Researcher: The starting design is a nanobody against a stress-response A/B barrel domain-containing protein from Rubrobacteraceae.

Target: MVDHLVLFTVKGDARAEDVEDLLASLQGLKKEIPDVIDLSVGENFSERAQGYTHGLFARFRTVDDLRSYISHPEHLAVVEKLDALTTGRLVVDYDHEL

Starting nanobody: QVQLVESGGGSVQAGGSLRLSCAASGSEISPDVMGWFRQAPGKEREGVAALNLELAKAYYADSVKGRFTVSLDNAKNTVYLQMNSLKPEDTALYYCAALVFDDDGKSESGYKFYWGQGTQVTVSA

A model of the two together, with the target as the first chain:
């Protein structure tokens, strides 16, 4: 299994409606991209957030499935939105056995 | 810099076919993904098809799967989109895009998109 963790920081001047659309678009990737086993995204409510406002989790069977997800046109369209609305991202990808 | 020039757009009746071309120049840059996006009036730009050049794999949005085919001619640095069984809802401005995985150490620079100017496709009922 491969887990894909993304922390990101929404711009302080981002419009609420645009952020809601981004989150809906990210959540929709589970349905749109068959490689995705599970996906979730949400606001970071931790007191130890270090400026990251949101987190995304996605799970794949293999590294090749993650690479397929990254290259998928539905994912690329959402990345364009993400880039416009955020100031930074931190990504962690790791293998594991359940 | 990568420069992308689309061609092959036009008007066609529903059920017809078109073939879009995207010529890439600036060969010192090697894209990781080449793809097609579209934007209909009043709608957001959406991903249509993409080709991962390293994996040699094509990916499609569900709305076009089975009808559209993306392919590459390496000798001409040209990506094609064959569009069959066209529907009025395929009417849009079609963009070619190149994606370069940027590793210059900036977190916001994980990907870099290069866009063509677009070619119009109009499908009449």
């Amino acid at each position: 299994m491969v887990d894909h963790l993304v922390l990101f920081t929404v711009k302080g001047d981002a419009r609420a409606e645009d952020v809601e659309d981004l989150l809906a678009s990210l959540q929709g990737l589970k349905k749109e991209i068959p490689d995705v086993i599970d996906l979730s995204v949400g606001e970071n409510f931790s007191e130890r957030a270090q400026g990251y406002t949101h987190g995304l989790f996605a799970r794949f069977r293999t590294v090749d499935d993650l690479r397929s997800y990254i290259s998928h046109p539905e994912h690329l369209a959402v990345v364009e939105k993400l880039d416009a609305l955020t100031t930074g991202r931190l990504v962690v990808d790791y293998d594991h056995e359940l | 810099q990568v420069q992308l020039v689309e061609s092959g757009g036009g008007s066609v009746q529903a059920g017809g076919s078109l073939r879009l071309s995207c010529a890439a120049s600036g060969s010192e840059i090697s894209p990781d993904v080449m793809g097609w996006f579209r934007q209909a009036p009043g709608k957001e730009r959406e991903g249509v098809a993409a080709l991962n050049l390293e994996l040699a794999k094509a990916y499609y949005a569900d709305s076009v799967k089975g009808r559209f085919t993306v392919s590459l001619d390496n000798a001409k640095n040209t990506v094609y989109l064959q569009m069959n069984s066209l529907k009025p809802e395929d009417t849009a401005l079609y963009y070619c895009a190149a994606l370069v995985f940027d590793d210059d150490g900036k977190s916001e620079s994980g990907y870099k998109f290069y866009w063509g100017q677009g070619t119009q496709v109009t499908v009449s009922a």

Numbering each chain sequentially, how does it sit?

Modeller: Along a helical face of the target. Binder Val33, Asn52 and Tyr59 gather around target Ser71. Binder Phe37, Leu99, Phe101, Tyr111 and Phe113 cover a hydrophobic patch of Ile70, Leu76 and Val79. Framework Glu44 and Arg45 form salt bridges to target Lys81 and Glu80. Every structure and outcome here is computed, with no measured affinities behind them.

Researcher: The first round is Val33Thr + Leu55Pro. Val33 rests on target Ser71, and Leu55 grazes target Arg67. Which describes the variant, stronger or weaker?

Modeller: Far weaker, by prediction, with no reliable pose. Threonine adds polarity and proline constrains CDR2; either could be responsible.

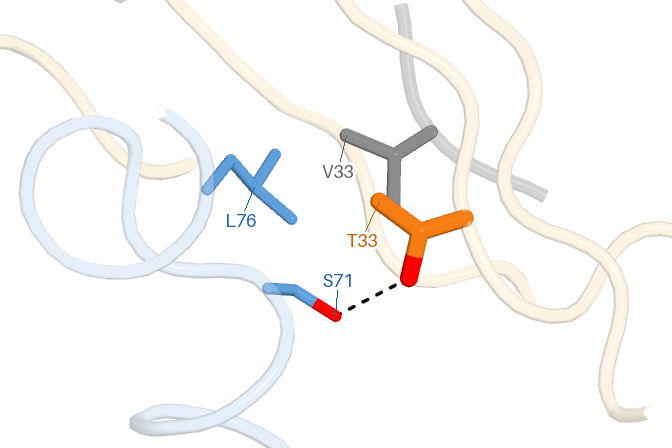
Val33Thr beside target Ser71 and Leu76, with the old side chain gray, the new orange and target residues blue. Each close-up shows one of several predicted models, with close polar atoms joined by dashes; only those that persist from model to model count as bonds in the text.

Researcher: Val33Ile + Tyr59His + Ser107Arg + Glu108Tyr? Val33 meets target Ser71; Tyr59 hydrogen-bonds to Ser68 and contacts Ser71 and His72. Ser107 is free, and Glu108 brushes Thr87 and Arg89. Stronger or weaker than the incumbent?

Modeller: Neither, predicted about on par, so the start stays. Ile33 also reaches target Leu76, while His59 keeps the packing without the hydrogen bond. Arg107 and Tyr108 find no steady partner.

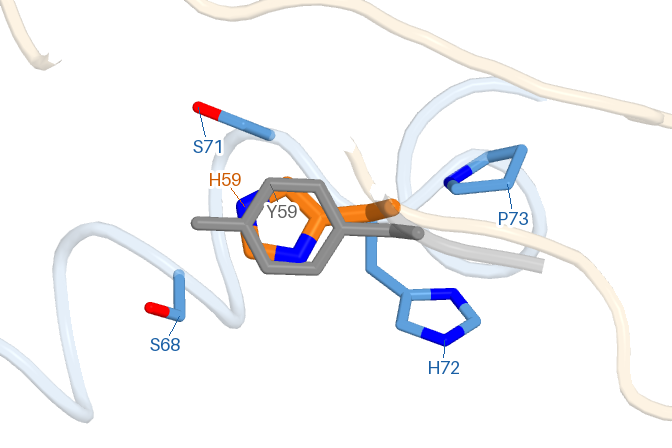
Tyr59His with target Ser68, Ser71 and His72.

Researcher: Asn52 hydrogen-bonds to target Ser71, and Phe113 covers Leu76 and Val79. How does Asn52Ser + Phe113Val change predicted affinity?

Modeller: It probably lowers it, and the pose becomes uncertain. Both side chains shorten and may fall short of their partners.

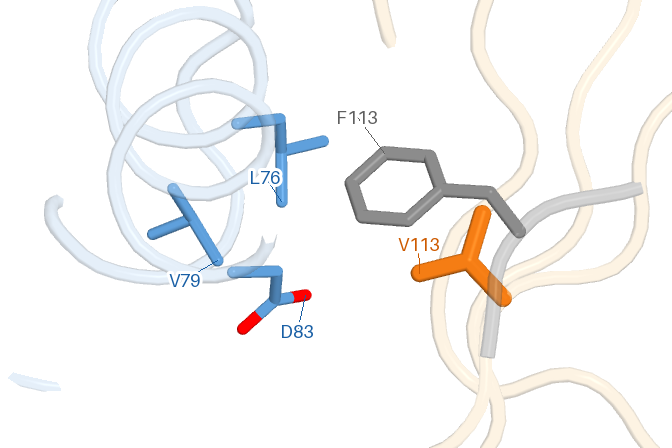
Phe113Val with target Leu76, Val79 and Asp83.

Researcher: Next, Val33Ala + Tyr59Phe + Phe101Tyr + Ser107Asn. Val33 and Tyr59 flank target Ser71, Phe101 touches Ile70, and Ser107 is free. A stronger binder or a weaker one?

Modeller: A much weaker one is predicted, without a dependable pose. Lost bulk at 33 or a hydroxyl against target Ile70 could explain it.

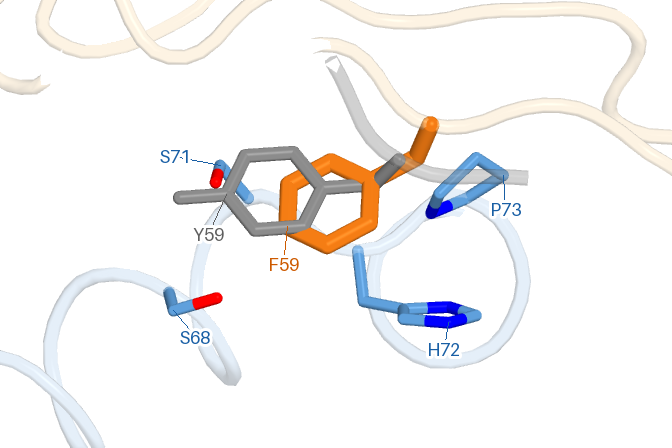
Tyr59Phe near target Ser68, Ser71 and His72.

Researcher: Ala50 skims target Ser71, Pro73 and Leu76; Tyr111 lies on Ile70 and Val79. Is Ala50Val + Tyr111Phe stronger or weaker?

Modeller: Weaker in the prediction, with no settled placement. Position 50 may lack room for branching, though neither change is isolated.

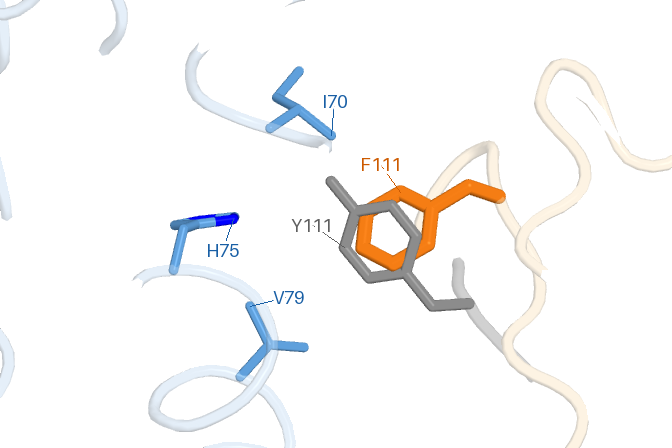
Tyr111Phe with target Ile70, His75 and Val79.

Researcher: What does Leu55Ile + Ser107Gly + Glu108Gln + Phe113Ser do to affinity? Of the old residues, only Phe113 makes firm contact, on target Leu76 and Val79.

Modeller: Predicted affinity drops, and no clear pose emerges. I suspect the loss of the ring at 113, which serine cannot replace.

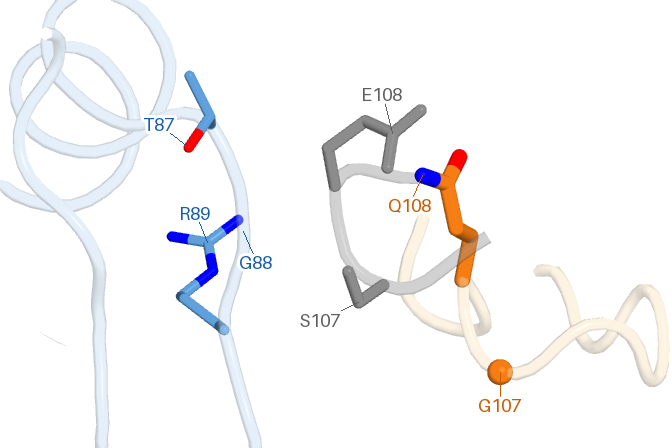
Glu108Gln and Ser107Gly laid onto the earlier design's pose, near target Thr87, Gly88 and Arg89.

Researcher: Tyr59Phe + Glu108Gln removes the hydroxyl near target Ser68 and the charge near Arg89. Which way does it go?

Modeller: Neither; computed binding is equivalent, and the start remains the incumbent. Phe59 keeps its packing, and Gln108 touches target Gly88. The tyrosine's hydrogen bond looks dispensable.

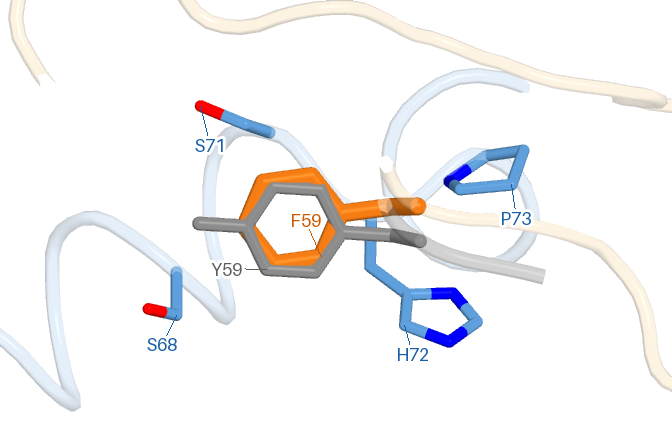
Tyr59Phe against target Ser68, Ser71 and His72.

Researcher: Is Val33Ser + Ala50Trp + Leu55Asp + Tyr111Lys stronger or weaker? Val33 and Ala50 sit by target Ser71, Leu55 by Arg67, and Tyr111 on Ile70 and Val79.

Modeller: Predicted far weaker, with no trustworthy pose. Tryptophan may crowd the helix, while serine and lysine plausibly weaken nonpolar packing.

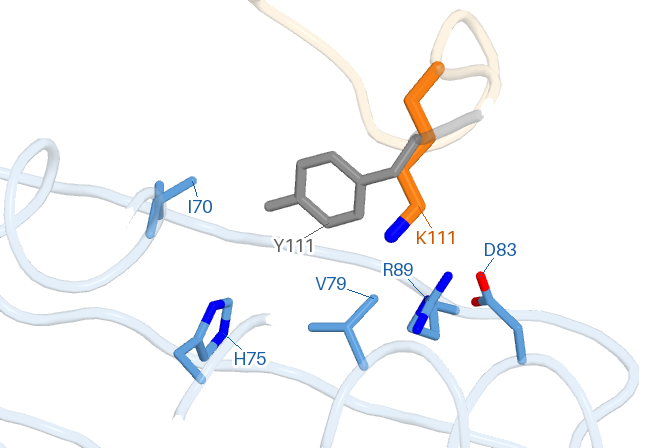
Tyr111Lys laid onto the earlier design's pose, near target Ile70, Val79 and Asp83.

Researcher: Gly105Asp + Glu108Thr + Ser109Gly + Gly110Phe alters a CDR3 stretch where only Glu108 even grazes the target, at Thr87 and Arg89. How does affinity respond?

Modeller: It is predicted to rise, and all four changes carry forward. Gly109 and Phe110 lightly touch target Asp83 and Arg89, while binder Phe101 leaves Ile70. These faint contacts hardly explain the gain; the loop's shape may matter.

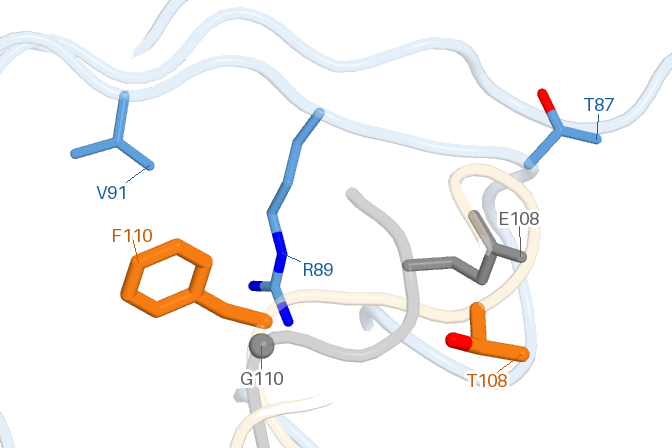
Gly110Phe and Glu108Thr with target Thr87, Arg89 and Val91.

Researcher: Now Asn52Asp + Leu55Arg + Tyr59Trp + Gly109Leu. Asn52 bonds to target Ser71, Leu55 now leans on Arg67, Tyr59 spans Ser68 to His72, and Gly109 skims Asp83 and Arg89. Stronger or weaker?

Modeller: Much weaker, as modelled, and the pose is unresolved. Arginine facing target Arg67 could repel, and the other changes add charge or bulk.

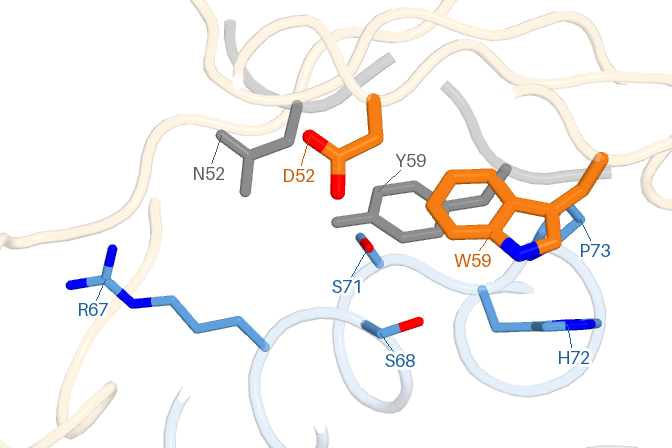
Tyr59Trp and Asn52Asp with target Arg67, Ser68, Ser71 and His72.

Researcher: Tyr59 covers target Ser68, Ser71 and His72; Phe110 brushes Asp83 and Arg89. Does Tyr59Gly + Phe110Tyr beat the incumbent?

Modeller: It is predicted about level, so neither change stays. Tyr110 lies against target Arg89 and hydrogen-bonds to its backbone. Binder Lys57 bonds to Ser68 and Val33 settles on Ser71, perhaps offsetting the missing ring.

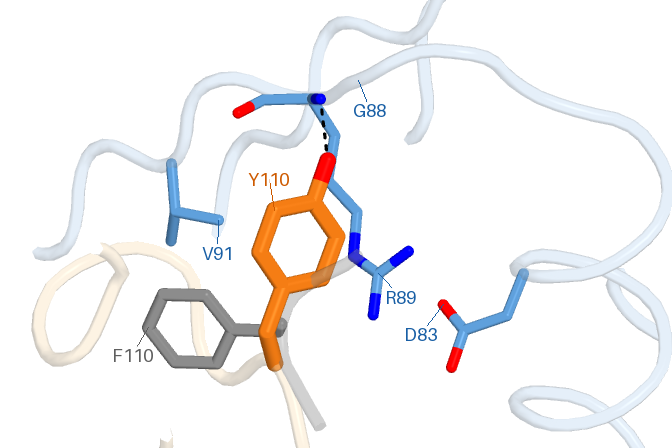
Phe110Tyr with target Asp83, Gly88 and Arg89.

Researcher: Val33 now only skims target Ser71 and Leu76, and Tyr111 sits on Leu76. How does Val33Ile + Tyr111Val affect affinity?

Modeller: It probably raises it, and this prediction makes a new incumbent. Ile33 presses on target Ser71 and Leu76, Val111 takes Val79, and binder Phe101 regains Ile70. Branched aliphatics seem to fit, though Ile33 brought no gain in its earlier combination.

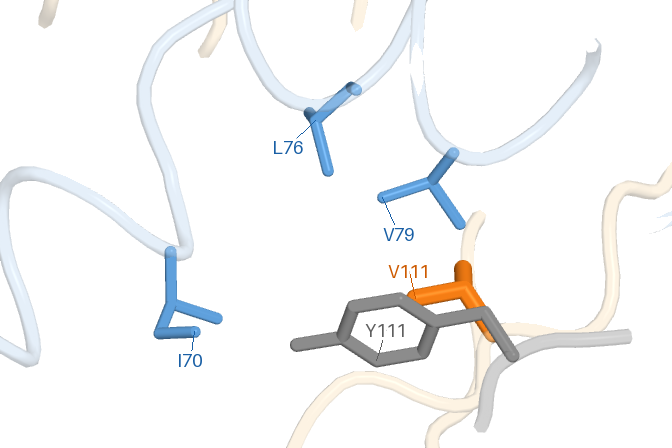
Tyr111Val with target Ile70, Leu76 and Val79.

Researcher: Ala50 now rests on target Pro73, and Tyr59 on Ser68, Ser71 and His72. Which describes Ala50Asp + Tyr59Asn, stronger or weaker?

Modeller: Far weaker by prediction, with no convincing pose. Burying a carboxylate against target Pro73 is a likely cost.

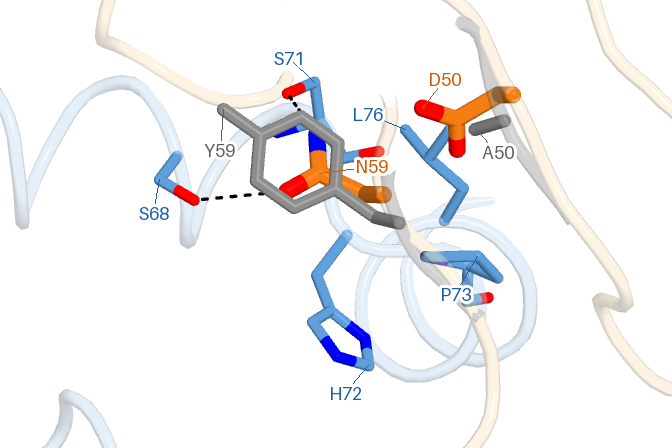
Tyr59Asn and Ala50Asp with target Ser71, His72 and Pro73.

Researcher: Leu99 contacts target Leu76, and Asp103 has no steady partner. Is Leu99Ile + Asp103Thr stronger or weaker?

Modeller: Predicted stronger, and both changes are kept. Ile99 stays on Leu76, Thr103 remains free, and binder Trp115 gains a hydrogen bond to target Glu80. CDR3 may be seated slightly differently.

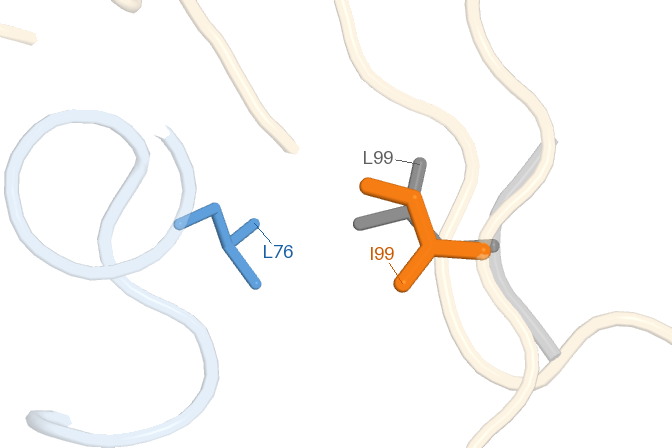
Leu99Ile against target Leu76.

Researcher: And the effect of Leu55Ser + Lys106Asp? Leu55 grazes target Arg67; Lys106 is free.

Modeller: Predicted affinity is probably unchanged, so the incumbent stands. Neither new residue holds the target, suggesting both positions are peripheral.

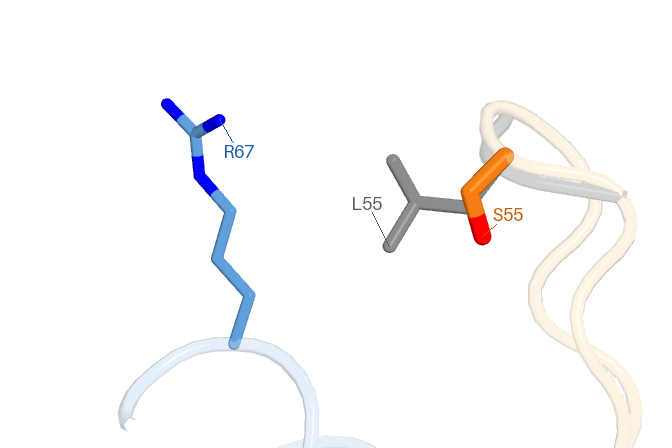
Leu55Ser near target Arg67.

Researcher: Phe110 now nestles against target Asp83, Thr86, Thr87 and Gly88, and Phe113 against Glu80. Is Phe110Trp + Phe113Arg a stronger binder or a weaker one?

Modeller: The prediction is weaker. Trp110 retains only Thr87. Arg113 meets Glu80 and bonds to the Leu76 backbone, but binder Val111 loses Val79 and its backbone bond to Asp83, and Trp115 loses its Glu80 bond. The larger ring or the charge may displace the loop.

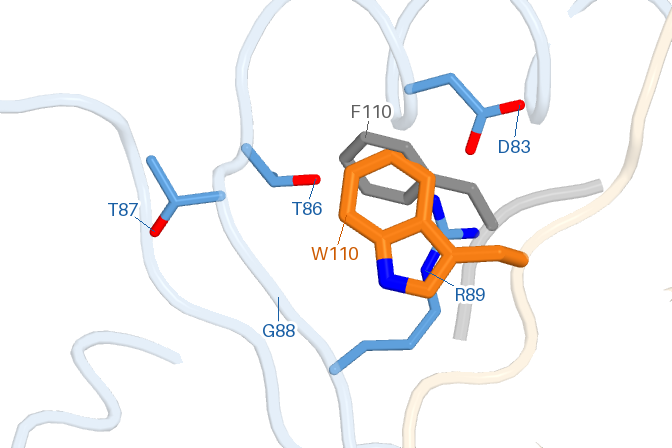
Phe110Trp with target Asp83, Thr86, Thr87 and Gly88.

Researcher: Ile33 lies on target Ser71 and Leu76, and Phe110 in that same niche. Stronger or weaker with Ile33Arg + Phe110Tyr?

Modeller: Far weaker, computationally. Arg33 bonds to target Ser71 but leaves Leu76, and Tyr110 shifts to Arg89. Binder Asn52 and Thr108 lose their bonds to Ser71 and Arg89, and Tyr59 leaves His72. Since Tyr110 was tolerated earlier, I suspect the arginine, although the background differs.

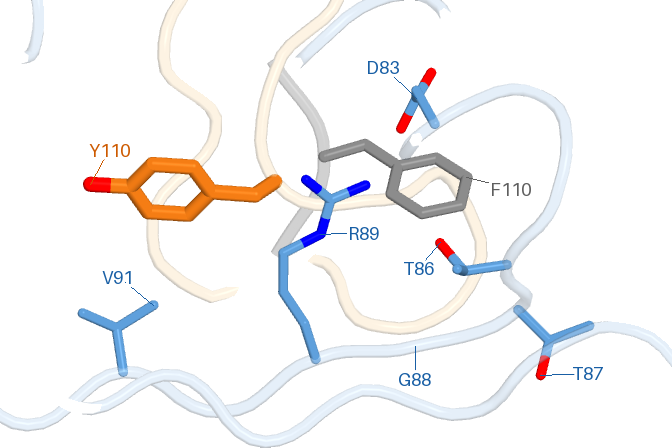
Phe110Tyr with target Asp83, Thr87 and Arg89.

Researcher: How does Ile33Tyr + Tyr59Asn + Thr108Leu + Gly109Glu change affinity? Ile33 and Tyr59 flank target Ser71, Thr108 pairs backbones with Arg89, and Gly109 brushes Arg89.

Modeller: The modelled affinity falls. Tyr33 keeps its packing and Asn59 bonds to target Ser68 and Ser71, but the backbone pairing goes. Binder Phe37, Asn52 and Phe101 lose their holds on Leu76, Ser71 and Ile70. The new bonds apparently cannot repay those losses.

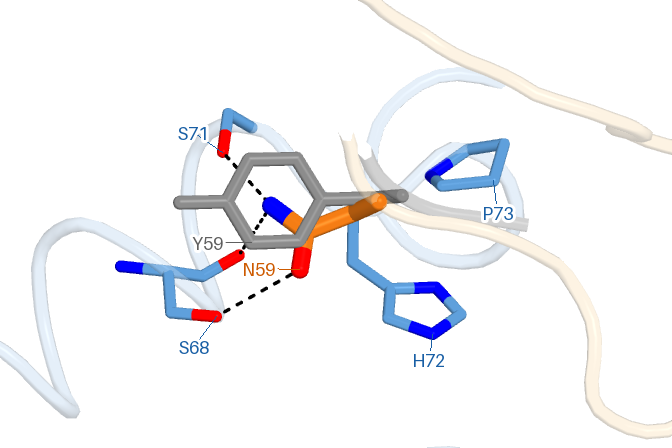
Tyr59Asn with target Ser68, Ser71 and His72.

Researcher: Ala58 is free, and Phe101 covers target Ile70 and Leu76. Which describes Ala58Thr + Phe101Leu, stronger or weaker?

Modeller: Neither; predicted binding is equivalent, so the incumbent stays. Leu101 only grazes those partners, and binder Tyr59, Thr108 and Phe110 each lose some contact. The contacts don't explain the tie.

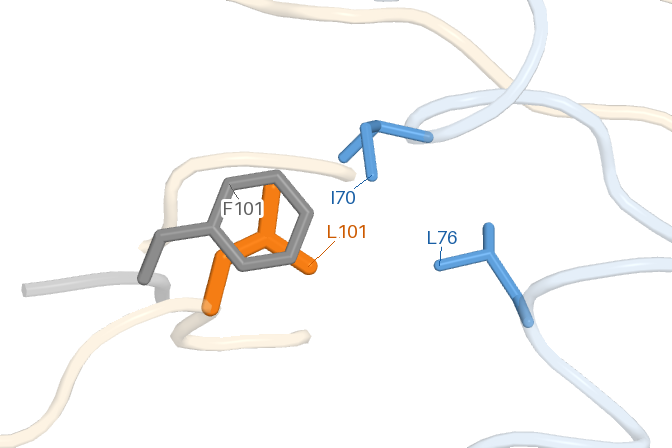
Phe101Leu with target Ile70 and Leu76.

Researcher: Which design is best overall?

Modeller: The one carrying Val33Ile + Leu99Ile + Asp103Thr + Gly105Asp + Glu108Thr + Ser109Gly + Gly110Phe + Tyr111Val. It is predicted to bind far better than the start, with moderate confidence in its interface.

Final nanobody: QVQLVESGGGSVQAGGSLRLSCAASGSEISPDIMGWFRQAPGKEREGVAALNLELAKAYYADSVKGRFTVSLDNAKNTVYLQMNSLKPEDTALYYCAAIVFDTDDKSTGFVKFYWGQGTQVTVSA

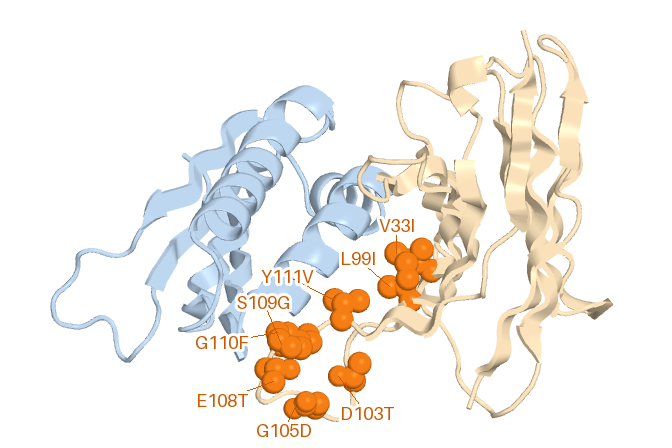
The whole final complex, target pale blue and binder pale orange, with side chains that differ from the start as orange spheres.

Researcher: What does this target want from a binder?

Modeller: The predictions favor nonpolar cover for target Ile70, Leu76 and Val79, supplied by binder Ile33, Ile99, Val111, Phe37 and Phe101. Binder Phe110 suits the niche from target Asp83 to Gly88, flanked by backbone bonds from Thr108 to Arg89 and Val111 to Asp83. They favor keeping binder Ala50 small against Pro73, Asn52 bonded to Ser71, Glu44 paired with Lys81, and Arg45, Phe113 and Trp115 around Glu80. Binder positions 55, 59 and 106 tolerate some substitutions.

They disfavor small, polar or charged residues at binder position 33, anything larger at 50, and replacing Asn52 or Phe113, though each of those changes came with others. Throughout, a new hydrogen bond seems to offer little when the packing around it suffers.